The target was a thioesterase from Actinomycetes, an enzyme of the class that hydrolyzes thioester bonds.

Target sequence: MHPDARSSWFWIPHPRRAPKFRLVCFAHAGGAATHFSALSTALPPDTELWAAQLPGRFVRHREPPPTSLPELVAQMTDVLRSAADPEVPMALLGQSFGGLLAAEVARQLEPGLPVLALAVLSASPPHLLTSIPAITREEVPDLLLRTDGGAQEILDSAEFRDVVLNRVWTDLELLRQVPVVERPTLRCPVHAIAGTHDSEIGTAEMAQWQQYTESVFTMNELPAPHLIASAHAAELSDIVTELLRADLATCWNNHPVHQTEGR

The binder was a 114-residue nanobody, numbered sequentially along its chain.

Starting design: QVQLVESGGGLVQAGGSLRLSCAASGSIAGAHSMGWYRQAPGKQRELVAAIYRRGIISYADSVKGRFTLSRDNAKNTVYLQMNSLKPEDTAVYYCNVTIRRNYWGQGTQVTVSS

The site covered the target's helical stretch around A204, A207, Q210 and Q211, a loop running through V216, and the strand from F217 to E221, with E242 nearby. The nanobody's framework lay mainly against the helix, CDR2 against the strand, and CDR3 along the loop. Every structure and binding outcome described here was computed rather than measured.

For T98N, the predicted outcome was a large gain of affinity. In CDR3, T98 had hydrogen-bonded to target Q210 and rested against V216. N98 instead bonded to the backbone of target S215 and F217, and touched both V216 and F217. An asparagine amide can donate and accept hydrogen bonds, which probably suited this exposed backbone. The variant became the running best.

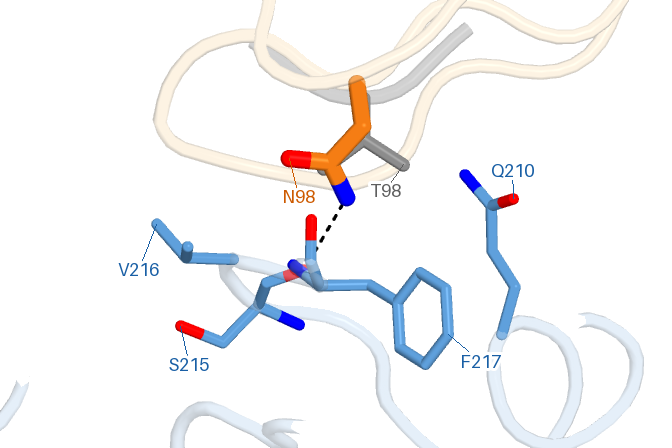
T98N beside target Q210, S215, V216 and F217, with the old side chain gray, the new one orange and target residues blue. Only one of the repeated predictions is pictured each time, with dashes for its possible hydrogen bonds; the text counts only contacts that most of the models share.

The R100F variant's modelled grip on the target was far looser than before. R100, in CDR3, had only grazed the target, and F100 likewise just brushed S215 and V216. Binder Q44 gained a bond to the backbone of target V180, but binder Y37 lost its bond to Q210 and N98 lost its packing against F217. The ring may have unsettled the loop without finding a pocket. It was dropped.

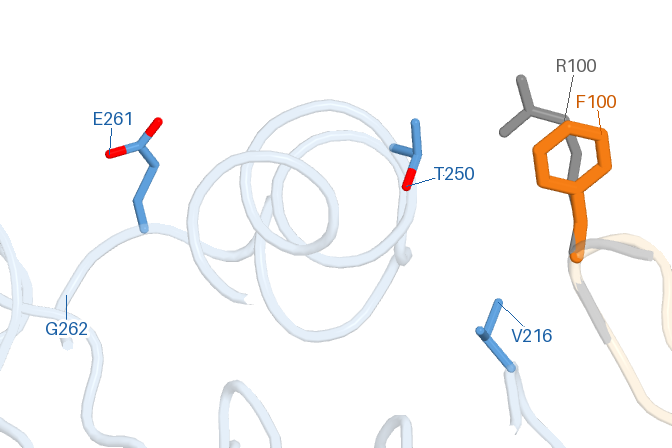
R100F with target V216, T250, E261 and G262.

Against the target, S33G+I56L made for a much worse predicted binder. Glycine removed the hydrogen bond from CDR1 to target Q210. In CDR2, I56 had lain across target M219, N220 and E221, whereas L56 missed N220. Leucine branches farther from the backbone and may have fitted the strand less well, though this pair alone could not assign the blame. Neither mutation was kept.

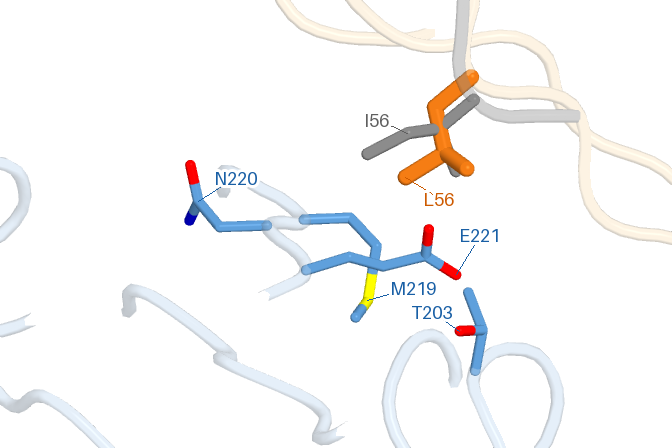
I56L with target T203, M219, N220 and E221.

When R54G was introduced, the modelled complex was weaker. R54 in CDR2 had formed a salt bridge with target E242, and glycine made no lasting contact. Losing that charge pair was the likely cost, so arginine stayed.

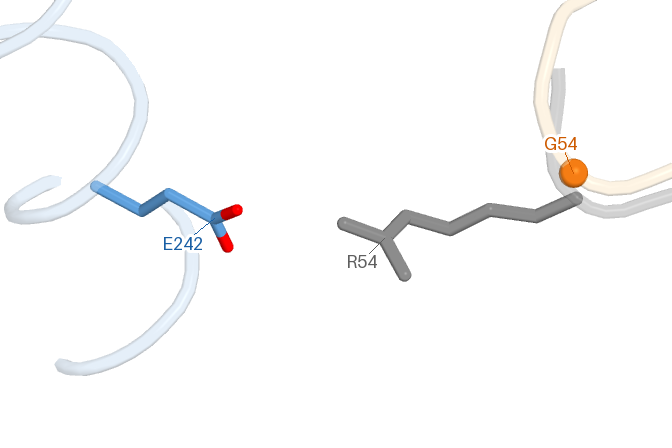
R54G with target E242.

With S33G+Y52F, binding was expected to increase relative to the running best. G33 again gave up the bond to target Q210, while F52 in CDR2 covered the same nonpolar patch as tyrosine had: target A207, F217 and M219. Binder R45 also came near target R183, an unfavorable pairing of like charges. These contacts did not explain the gain, but the tolerance of G33 here pointed to I56L as the likelier problem earlier. Both mutations were carried forward.

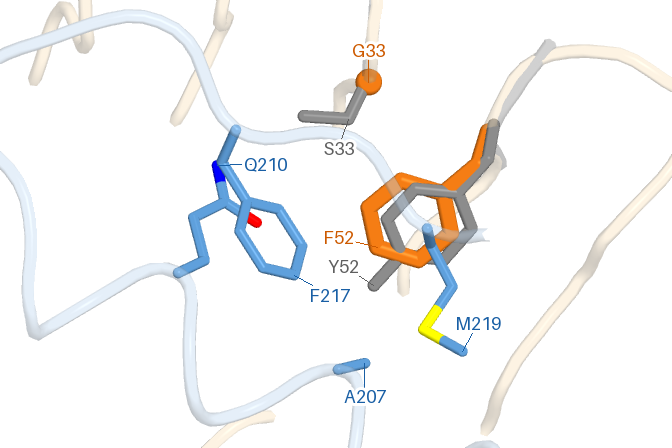
Y52F and S33G with target A207, Q210, F217 and M219.

The takeaway for F52I+N102H was that predicted binding deteriorated sharply. The variant could not be placed reliably on the target, so its contacts were unknown. It removed both the ring over the nonpolar patch and the CDR3 asparagine that had bonded to target Q210 and the backbone of T213. Either loss could have been responsible, and both mutations were discarded.

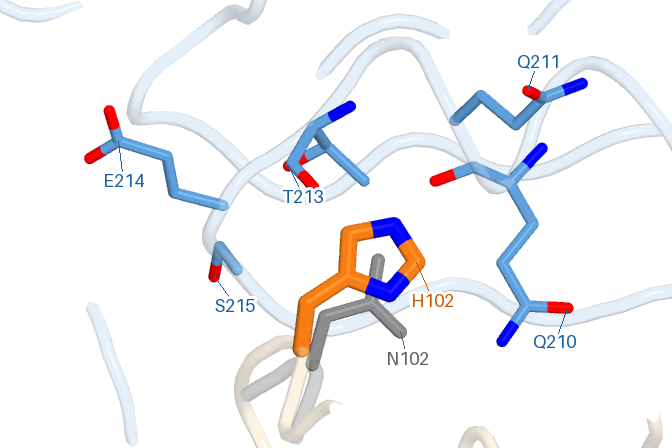
N102H laid onto the earlier design's pose, with target Q210, Q211, T213, E214 and S215.

For R101Y, the computed outcome was a loss of affinity. R101 in CDR3 had skimmed target E214, S215 and V216, and tyrosine skimmed only the first two. Such faint contacts explained little, although a positive charge near E214 may have helped at a distance. R101 was retained.

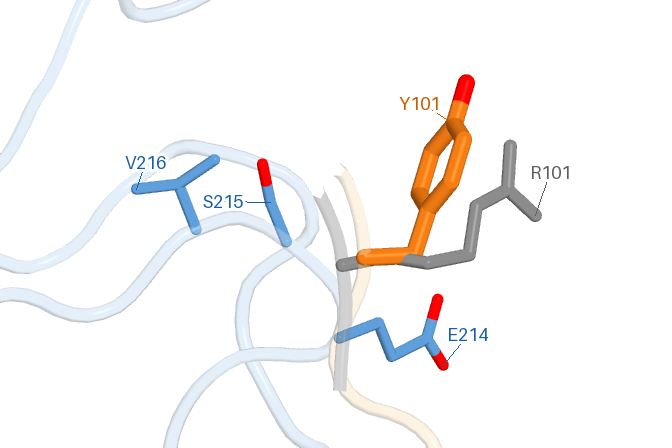
R101Y with target E214, S215 and V216.

The I56K+R100Y variant's predicted hold on the target was much looser than before. No dependable binding arrangement emerged. The pair replaced the isoleucine on the target strand with a flexible, charged side chain and again put a ring at binder position 100. Their effects could not be separated, and the running best stood.

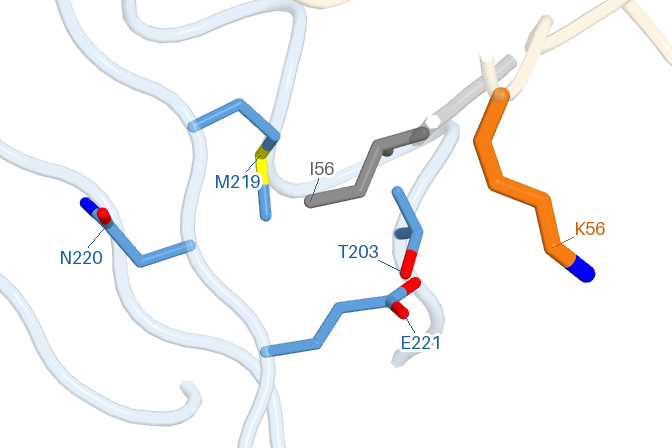
I56K laid onto the earlier design's pose, with target T203, M219, N220 and E221.

H32N+S58V made for a better binder in the predictions. In CDR1, H32 had packed against target V216 and T218, while N32 only brushed V216 and F217. In CDR2, S58 had hardly reached target T203 and A204, but V58 sat against both, as a small hydrophobic side chain might be expected to. Binder Y37 lost a bond to target Q210, and binder R45 no longer lay close to target R183. The added packing and reduced repulsion were plausible benefits, though neither mutation was tested alone. The pair became part of the running best.

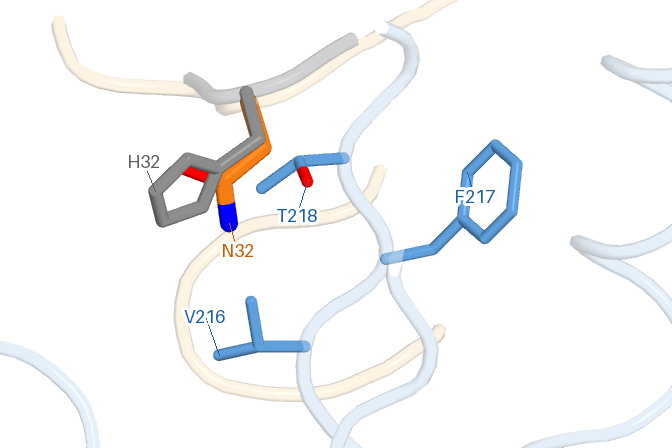
H32N with target V216, F217 and T218.

Once I56Q was introduced, the computed complex was far weaker. The variant had no trustworthy pose. As this was a single mutation, it suggested that a flexible polar side chain could not replace the packing of isoleucine across target M219, N220 and E221. I56 stayed.

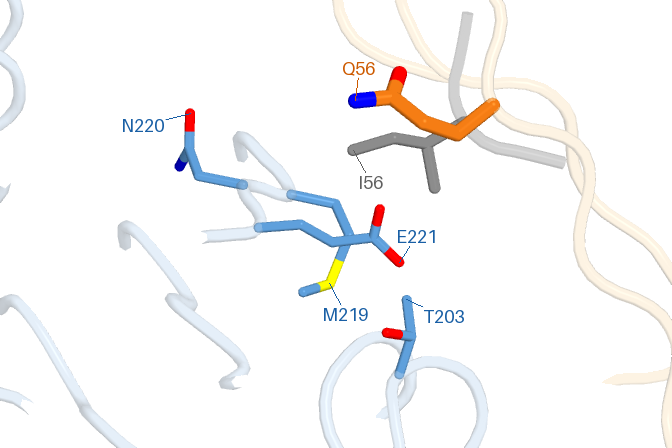
I56Q laid onto the earlier design's pose, with target T203, M219, N220 and E221.

With N96T, binding was expected to rise above that of the running best. Both residues hydrogen-bonded to target Q210 from the base of CDR3, so the visible differences lay farther along the loop. Binder R100 gained a backbone-to-backbone bond with target V216, while binder N102 lost its backbone bond with E214 and settled against Q210. The shorter, branched threonine may have seated the loop more favorably. It was carried forward.

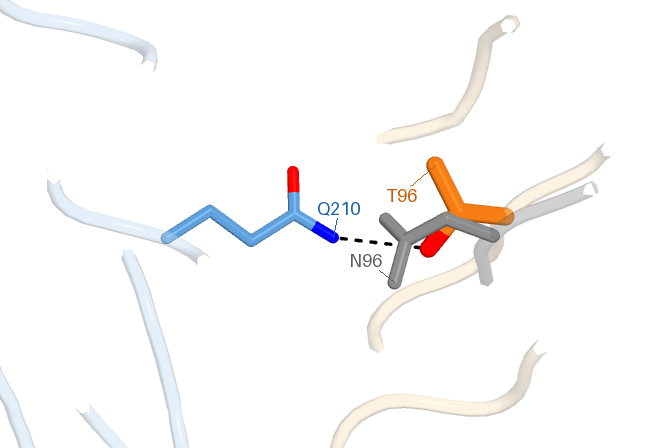
N96T with target Q210.

The takeaway for F52Y was that predicted binding held about steady. Tyrosine covered target A207, F217 and M219 just as phenylalanine had, and a new bond from binder Q44 to the backbone of target V181 brought no clear benefit. The hydroxyl seemed unimportant, hinting that S33G had contributed to the earlier paired gain, though the background had since changed. F52 remained.

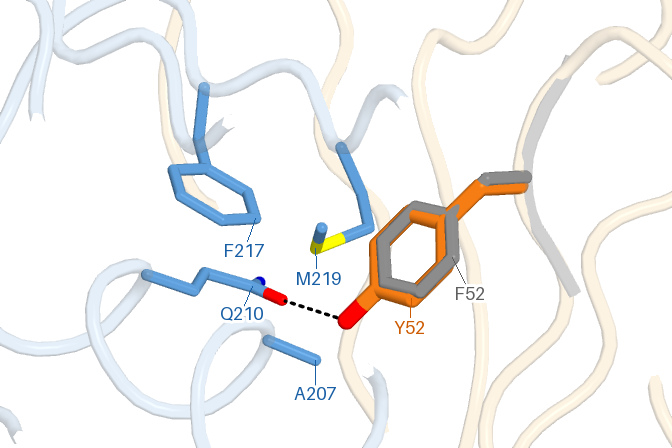
F52Y with target A207, Q210, F217 and M219.

For I56K alone, the predicted outcome was a loss of affinity. Lysine formed a salt bridge with target E221 but gave up isoleucine's packing along the strand. Binder Y37 regained its bond to target Q210, while binder R54 lost its bridge to E242. Trading one charge pair for another apparently did not repay the lost packing, and the mutation was rejected.

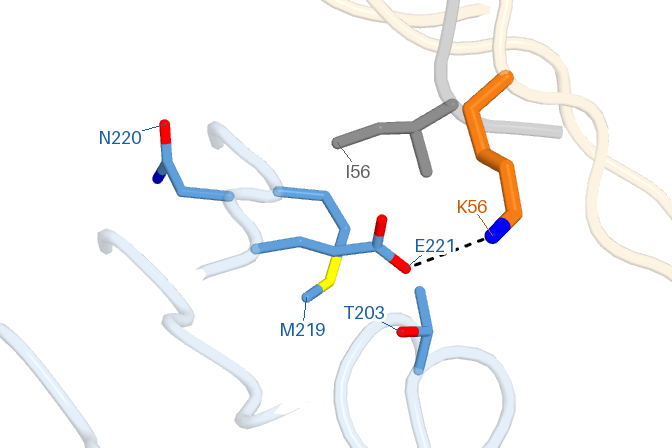
I56K with target T203, M219, N220 and E221.

The R100G variant's modelled grip was about as tight as before. Glycine preserved the bond to target V216, which ran between backbones and needed no side chain. Arginine therefore seemed dispensable here, suggesting that the earlier trouble with phenylalanine came from adding the ring rather than removing the charge. With no gain, R100 was kept.

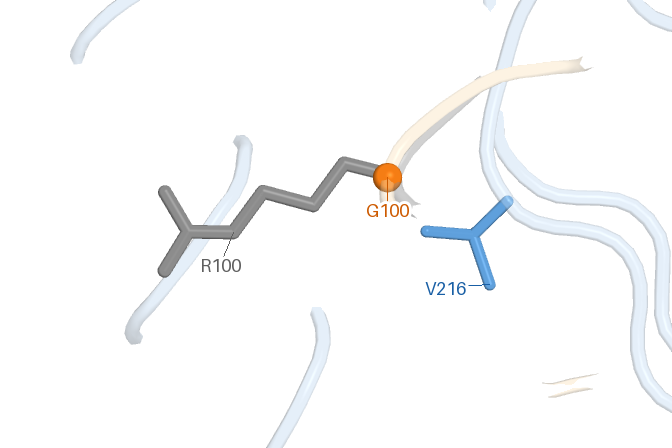
R100G with target V216.

Against the target, Y59V made for an essentially unchanged binder in the predictions. This CDR2 position only grazed target A204 with either side chain, so it probably lay too far out to matter. The running best was left as it was.

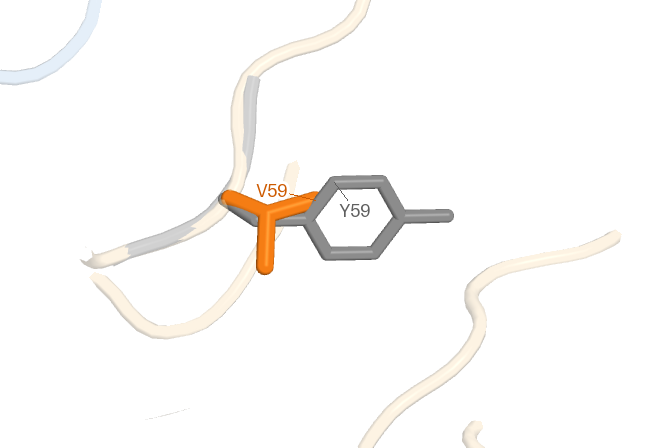
Y59V, with no target residue close enough to be drawn.

The best design overall combined H32N+S33G+Y52F+S58V+N96T+T98N. It was predicted to bind far better than the starting design, with a confidently modelled interface.

Final design: QVQLVESGGGLVQAGGSLRLSCAASGSIAGANGMGWYRQAPGKQRELVAAIFRRGIIVYADSVKGRFTLSRDNAKNTVYLQMNSLKPEDTAVYYCTVNIRRNYWGQGTQVTVSS

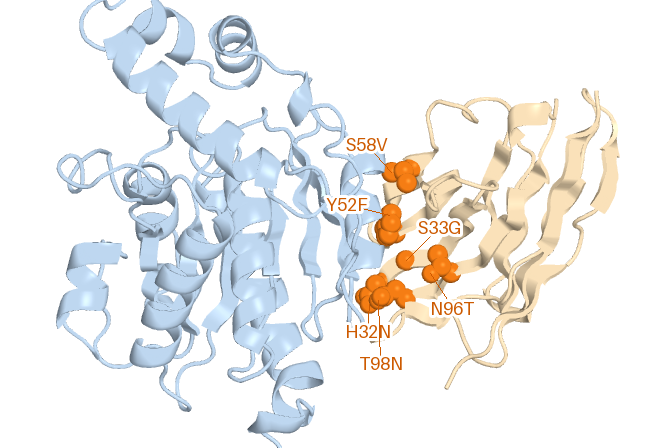
The whole final complex, with the target pale blue, the binder pale orange and side chains that differ from the start as orange spheres.

The predictions favored a binder with close-fitting nonpolar side chains in CDR2: an aromatic ring at 52, either F or Y, over target A207, F217 and M219, and isoleucine at 56 along M219 to E221. Valine at 58, against target T203 and A204, was favored as part of a pair. Binder R54 supplied the charge for target E242, while framework Y37 and L47 rested on the helix.

In CDR3, the predictions favored compact polar side chains: N98 for the target backbone at S215 and F217, T96 for Q210, and the retained N102 for Q210 and the T213 backbone. Binder position 100 contributed through its backbone and tolerated glycine, and position 59 tolerated valine. The changes to avoid were glutamine, lysine and probably leucine at 56, loss of the arginine at 54, and aromatic rings at 100 or 101.